Student: The target is FAD assembly factor SdhE from Spongiibacteraceae: MYTENEIKRIYWGCRRGMLELDLVMVPFFEQRFRQLAERDQQRFVRLLECEDTQLFQWFLGKEQPEDADLAAIVEAINAFSKGTAP

The starting nanobody is: QVQLQESGGGLVQAGGSLRLSCAASGRTFIIASMGWFRQAPGKEREFVAAVNWSGGRTYYADSVKGRFTISRDNAKNTVFLQMNSLKPEDTAVYYCAGFFLGSRVEVTSEADYWGKGTQVTVSS

In silico complex, binder last:
Amino acid sequence: MYTENEIKRIYWGCRRGMLELDLVMVPFFEQRFRQLAERDQQRFVRLLECEDTQLFQWFLGKEQPEDADLAAIVEAINAFSKGTAP
Amino acid sequence: QVQLQESGGGLVQAGGSLRLSCAASGRTFIIASMGWFRQAPGKEREFVAAVNWSGGRTYYADSVKGRFTISRDNAKNTVFLQMNSLKPEDTAVYYCAGFFLGSRVEVTSEADYWGKGTQVTVSS
């Protein structure tokens, strides 16, 4: 589990300064991150290590991550953004 | 809660090679990048090399490019520094550093975790 200081650093990592990324990553973090299983939390933190241009292409759906762990968390984020929780 | 342990230092002749290892233990899942800094007597600690968790992004100081290679074994939470074509000016204490998310790996003050260091001495 992440400490409160670590969660603050993760939150700041979500704020990329690129509006398109911030509008995707910040709401997901605020509403879902703490409820994720530990494995998915670690996947999200690993996703934050990626470049903005790469993240943007994945969130647009123009590319998919080759890494399975990154692909899983990108899929979860995109599902959240569509607001589809059956 | 992260501990870093360097090994592989020692005395080597100029032109020789040496391989440093740094093993991370404890809450290793928090480490985003690992790297090496060095400090010669009377000098500031300076950046040498770093690698991110995926191994896809490596960083080198200009003074070591082409001679040193950094690599990472994620399964063992270990980073390696292969040092070739060693010069007397490479003589220093080499410190392993660990970085959490958002830290600039070339900046000494942004390292989150430090090892105790291992001495490398290059004789002429």

Tutor: Every structure and effect on binding here is a computed prediction, presumably a reasonable guess but not a measurement.

Student: With each chain numbered sequentially, the first mutant has Asn52Arg, Trp53Arg and Gly55Leu in the binder's CDR2. Of the old residues, only Trp53 keeps a contact, against target Arg46. What happens?

Tutor: This is a better predicted binder and becomes the current lead. Arg53 forms a salt bridge with target Glu49, Arg52 grazes that glutamate, and Leu55 rests on target Cys50. Complementary charge and added nonpolar contact probably help, though the mutations share the credit.

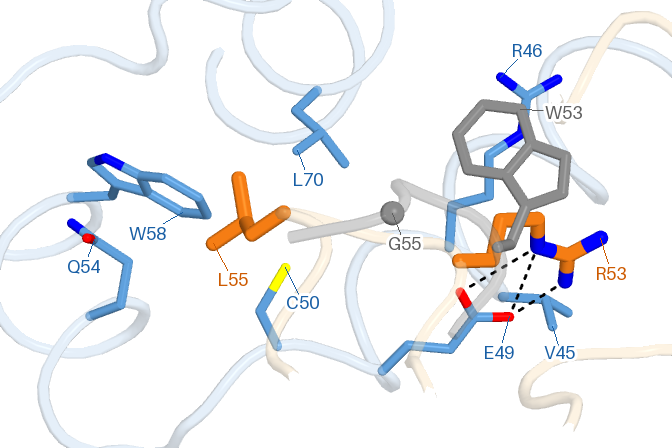
Trp53Arg and Gly55Leu near target Arg46, Glu49 and Cys50, with old side chains gray, new ones orange and target residues blue. Only one of the repeated predictions is pictured each time, with dashes for its possible hydrogen bonds; only those that persist from model to model count as bonds in the text.

Student: What about Ile30Val in CDR1 with Ser54Thr in CDR2? Ile30 lies against target Tyr2 and Glu6, while Ser54 hydrogen-bonds to target Glu49 and the Arg46 backbone.

Tutor: The mutant is predicted to bind better, so both mutations carry forward. Val30 only brushes its neighbors. Thr54 loses the backbone bond but keeps the one to Glu49 and reaches target Leu70. Its extra methyl may help, but the contacts don't clearly explain the gain.

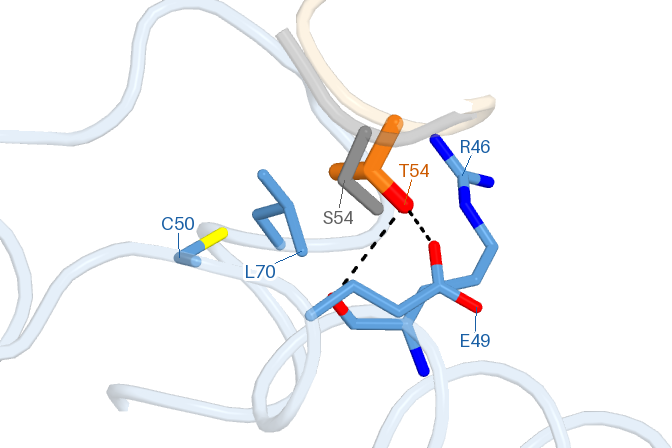
Ser54Thr beside target Arg46, Glu49 and Leu70.

Student: Next come Arg57Tyr in CDR2, and Leu101Phe and Tyr113Asn in CDR3. Arg57 pairs with target Glu51, Leu101 nestles against target Ile10 and Leu48, and Tyr113 skims target Glu6.

Tutor: That gives a far poorer predicted binder than the current lead. Tyr57 hardly reaches Glu51, Asn113 has no stable contact, and Phe101 trades Ile10 for target Gly13 and Glu49. The lost salt bridge and an ill-fitting ring are both plausible causes.

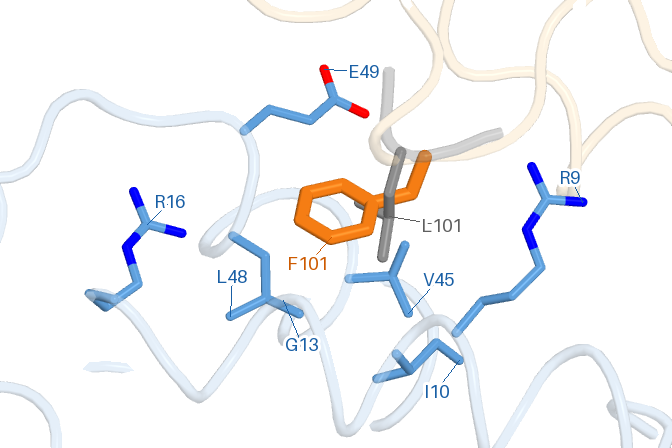
Leu101Phe among target Ile10, Gly13, Leu48 and Glu49.

Student: And Arg27Gln, Arg57His and Phe100Ala? In CDR1, Arg27 bonds to the target's Met1 backbone and pairs with its Glu6. Arg57 pairs with target Glu51, and Phe100 in CDR3 covers target Tyr2, Glu6, Arg9 and Ile10.

Tutor: This one is predicted to bind far worse and cannot be placed reliably on the target. Removing two salt bridges and a large aromatic surface presumably leaves too little to hold it.

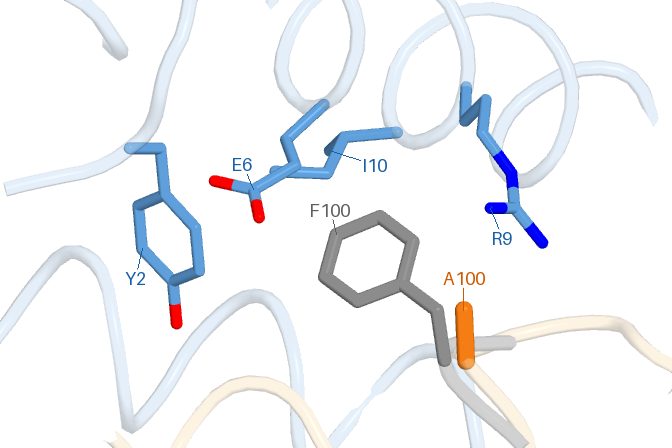
Phe100Ala, laid onto the current lead's pose, near target Tyr2, Glu6, Arg9 and Ile10.

Student: How does Arg53Tyr fare with Tyr113Asn? Arg53 has its salt bridge to target Glu49, and Tyr113 its faint contact with target Glu6.

Tutor: It is a poorer predicted binder. Tyr53 leans on target Arg46, Asn113 has no partner, and binder Phe100 slips off target Ile10. Giving up the charge pair may cost more than the new packing returns.

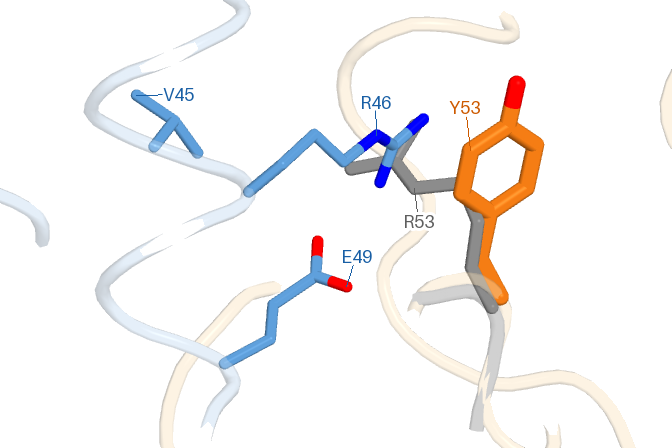
Arg53Tyr near target Val45, Arg46 and Glu49.

Student: Take Val30Leu, Thr54Phe and Phe100Leu. Val30 brushes target Tyr2 and Glu6, Thr54 meets target Glu49 and Leu70, and Phe100 covers the target's N-terminal patch, from Tyr2 to Ile10.

Tutor: Together they make a much poorer predicted binder, with no trustworthy pose. Phe54 has no hydroxyl to offer Glu49, and Leu100 lacks a broad, flat ring. Either could matter.

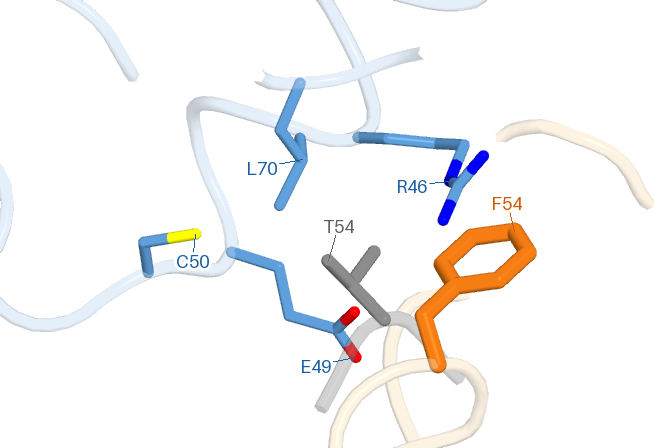
Thr54Phe with target Arg46, Glu49 and Leu70.

Student: What of Arg52His with Thr54Arg? Arg52 just reaches target Glu49, while Thr54 hydrogen-bonds to it and touches target Leu70.

Tutor: It is predicted to bind about as well, and the current lead stays. His52 settles against Glu49, and Arg54 takes over the salt bridge from binder Arg53, though close to the positive target Arg46. The gains and losses seem to cancel.

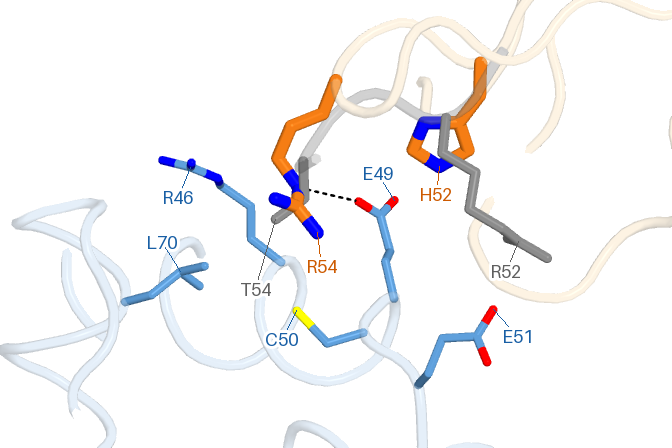
Thr54Arg and Arg52His around target Arg46, Glu49 and Glu51.

Student: Then Arg53Glu and Phe100Val, replacing the partner of target Glu49 and the ring on the target's N-terminal patch?

Tutor: The mutant is predicted to bind far worse, and its position is too uncertain to read contacts from. Glu53 might repel Glu49, and valine is probably too small to cover the patch.

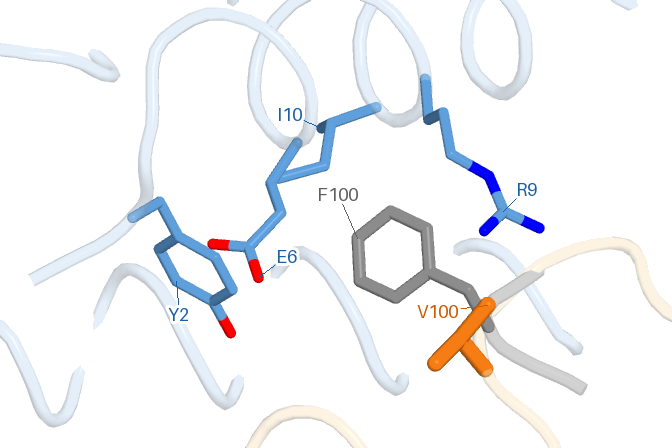
Phe100Val with target Tyr2, Glu6, Arg9 and Ile10.

Student: Another combines Arg52Asn, Thr54Arg and Phe100Ile. Arg52 and Thr54 sit at target Glu49, and Phe100 on that same patch.

Tutor: This is a far poorer predicted binder, again without a dependable pose. Asn52 is present at the start and Arg54 is tolerated alongside His52, so suspicion falls on losing the ring, although that change isn't isolated.

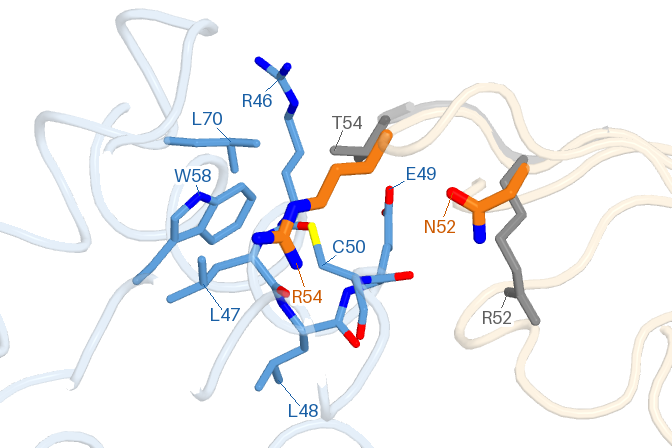
Thr54Arg and Arg52Asn, laid onto the current lead's pose, near target Arg46, Glu49 and Cys50.

Student: What about Ala32Asp in CDR1, with Arg53Leu and Thr54Val? All three old residues meet target Glu49, through packing, a salt bridge and a hydrogen bond respectively.

Tutor: The combination is predicted to bind worse. Asp32 puts a negative charge beside Glu49, Leu53 loses contact, and Val54 touches the glutamate without bonding to it. That carboxylate likely suffers from losing polar partners while gaining an acidic neighbor.

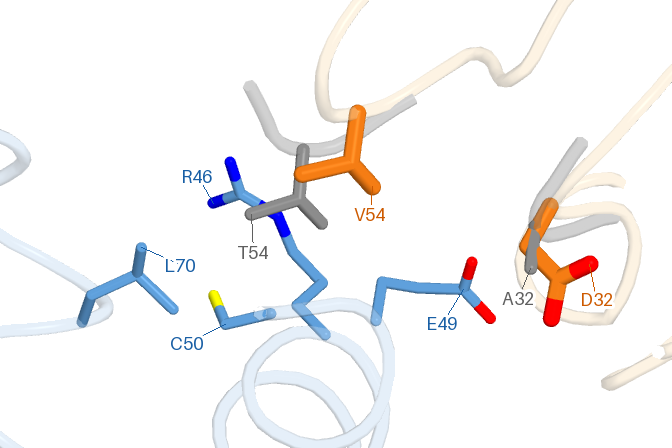
Thr54Val and Ala32Asp around target Arg46, Glu49 and Leu70.

Student: Within CDR3, how about Phe100Tyr and Asp112His? Phe100 lies on the target's N-terminal patch, and Asp112 forms a salt bridge with Arg9 there.

Tutor: The result is a far poorer predicted binder, and the pose shifts. Tyr100 merely grazes Arg9, and His112 holds on to nothing. The added hydroxyl may not fit, the salt bridge may be needed, or both.

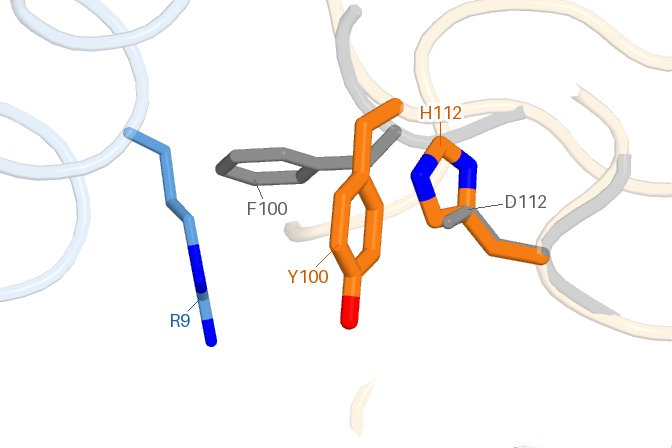
Phe100Tyr and Asp112His by target Arg9, with the old binder laid onto the new pose.

Student: And Val30Leu with Arg52Ser? Both old contacts are light, Val30 with target Tyr2 and Glu6, and Arg52 with target Glu49.

Tutor: Predicted binding is essentially unchanged, so neither is kept. Leu30 sits more snugly on the same residues, while Ser52 leaves Glu49. Both positions appear fairly tolerant.

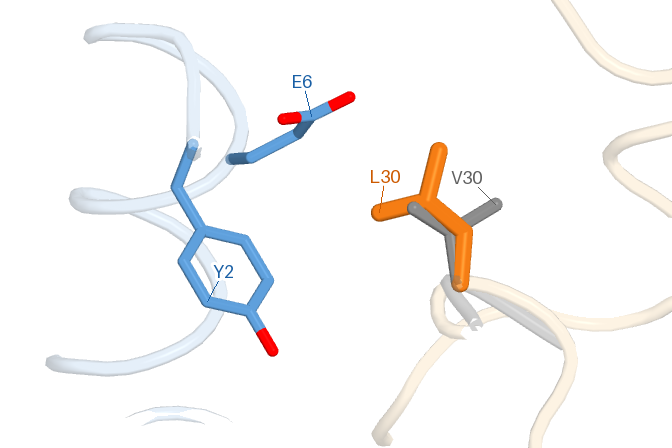
Val30Leu next to target Tyr2 and Glu6.

Student: Next are Ala32Leu and Thr54Ser. Ala32 touches target Glu49, while Thr54 bonds to it and rests on target Leu70.

Tutor: This mutant is predicted to bind better and becomes the current lead. Leu32 extends to target Val45, and the restored Ser54 bonds to both Glu49 and the target's Arg46 backbone. Binder Ser33 gains hydrogen bonds to Glu49, although Arg53 loses its salt bridge. Extra nonpolar packing and richer hydrogen bonding plausibly outweigh that loss.

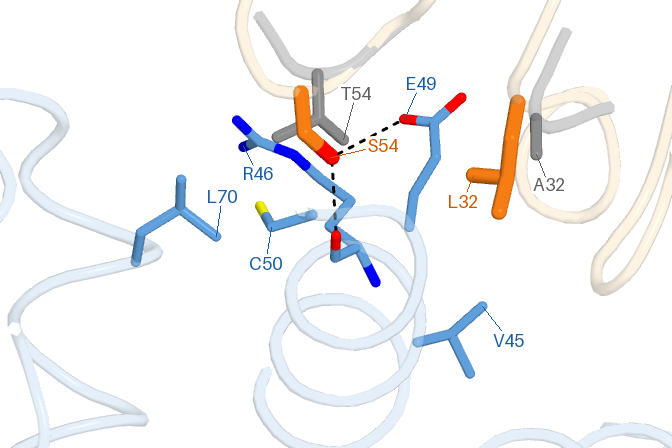
Thr54Ser and Ala32Leu near target Val45, Arg46 and Glu49.

Student: What follows from Phe29Glu, Arg52Tyr and Arg53Met? Phe29 in CDR1 lies on target Met1, Tyr2 and Gln42. Arg52 now presses on target Glu49, and Arg53 bonds to it through its backbone while lying against target Arg46.

Tutor: It is a poorer predicted binder. Glu29 keeps only Gln42 and nears the like-charged target Glu38. Tyr52 skims Glu49, Met53 disengages, and binder Ser33 loses its bonds. Lost packing, repulsion and a looser grip on Glu49 may all contribute.

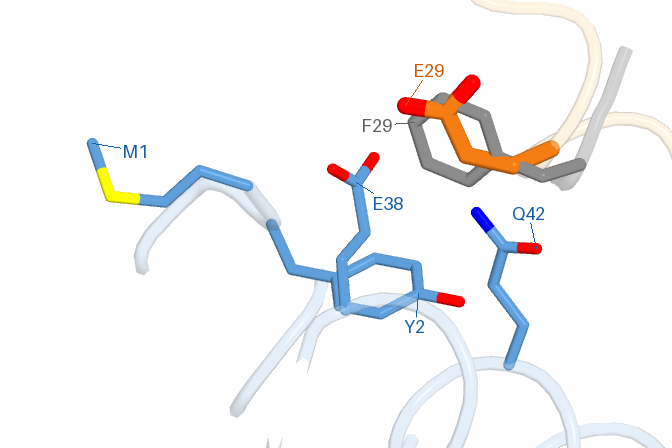
Phe29Glu among target Met1, Tyr2, Glu38 and Gln42.

Student: Consider Val30Ile, Leu32Ile and Ser33Tyr, all in CDR1. Val30 touches target Tyr2, Leu32 spans target Val45 and Glu49, and Ser33 hydrogen-bonds to that glutamate.

Tutor: That mutant is predicted to bind much worse. Ile30 adds target Glu6, but Ile32 misses Val45 and Tyr33 makes no lasting contact. Since Ile30 appears in earlier leads, the branched Ile32 and bulky Tyr33 are likelier causes of so large a drop.

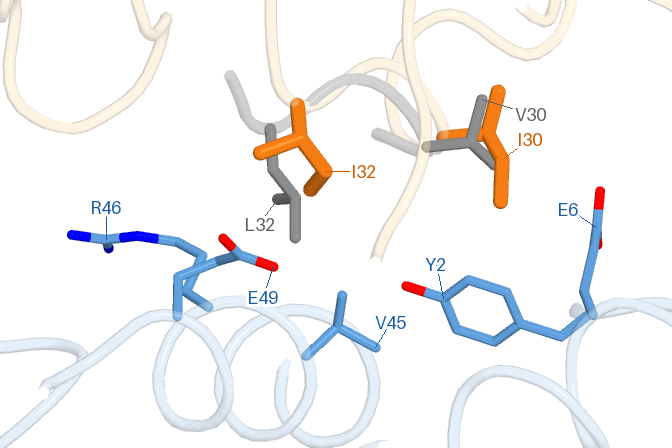
Leu32Ile and Val30Ile with target Tyr2, Glu6, Val45 and Glu49.

Student: How about Arg27Val, Ser33Leu and Arg52Leu? Arg27 holds target Met1 and Glu6, while Ser33 and Arg52 meet target Glu49.

Tutor: They yield a far poorer predicted binder whose placement is unresolved. Nonpolar side chains cannot reproduce the salt bridge or side-chain hydrogen bonds, which probably explains it.

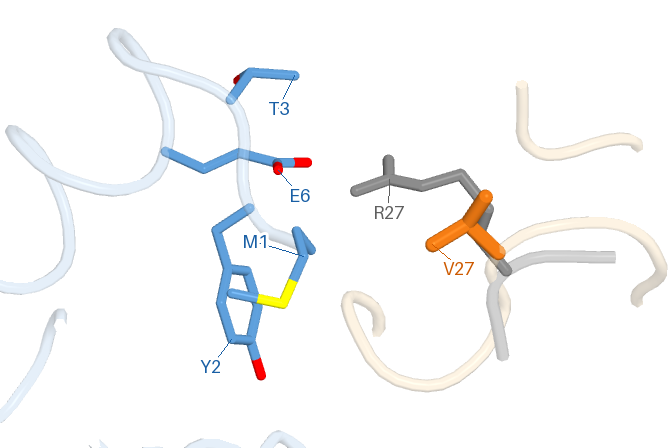
Arg27Val near target Met1, Tyr2, Thr3 and Glu6.

Student: And Leu32Lys with Leu55Glu? Leu32 sits on target Val45 and Glu49, and Leu55 on target Cys50 and Trp58.

Tutor: This one is predicted to bind far worse. Lys32 leaves Val45 and touches Glu49 without forming a salt bridge, Glu55 loses contact, and binder Ser33 lets go of Glu49. Charged side chains seem poor substitutes at these largely nonpolar contacts.

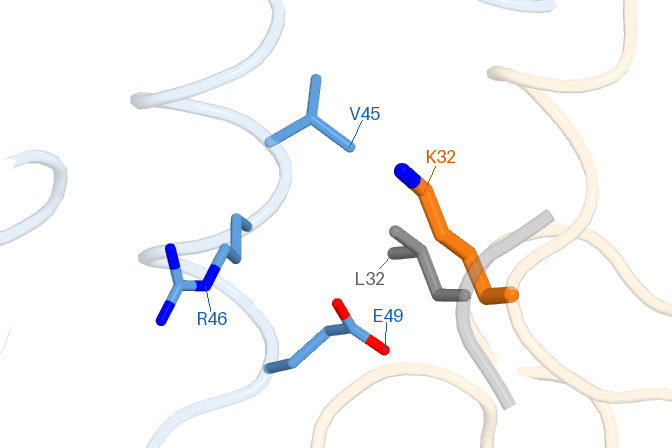
Leu32Lys beside target Val45, Arg46 and Glu49.

Student: Which design is best overall?

Tutor: The lead reached with Ala32Leu and Thr54Ser, which has a confidently modelled interface and is a far better predicted binder than the start. It carries Ile30Val, Ala32Leu, Asn52Arg, Trp53Arg and Gly55Leu: QVQLQESGGGLVQAGGSLRLSCAASGRTFVILSMGWFRQAPGKEREFVAAVRRSLGRTYYADSVKGRFTISRDNAKNTVFLQMNSLKPEDTAVYYCAGFFLGSRVEVTSEADYWGKGTQVTVSS

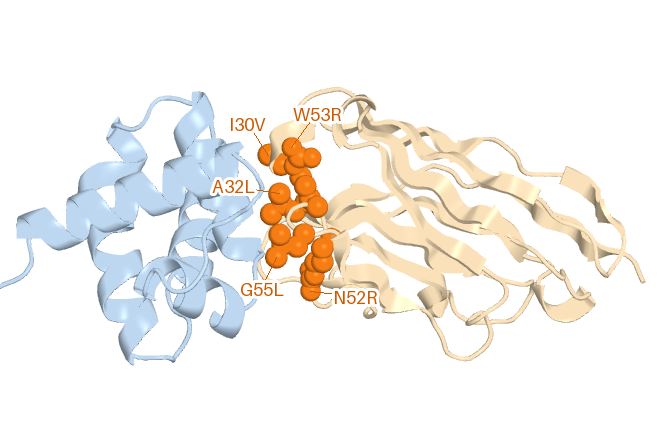
The whole final complex, with the target pale blue, the binder pale orange and side chains that differ from the start as orange spheres.

Student: So what does this target want from a binder?

Tutor: The predictions favor nonpolar packing flanked by charge pairs. Binder Phe100 and Leu101 cover the surface around target Ile10 and Val45, with Phe29 on target Tyr2, Leu32 on target Val45, and Leu55 on target Cys50 and Trp58. Binder Arg27, Arg57 and Asp112 pair with target Glu6, Glu51 and Arg9 respectively. Target Glu49 is best served by small hydrogen-bonding residues at binder positions 33 and 54, with Arg53 alongside, while positions 30 and 52 allow more variety.

They disfavor acidic residues near target Glu49 or Glu38, charges in place of Leu32 and Leu55, bulk at binder position 33, and removal of the flanking salt bridges. Every mutant lacking Phe100 is predicted to bind far worse. Because the mutations always come in groups, each single-position preference remains an inference.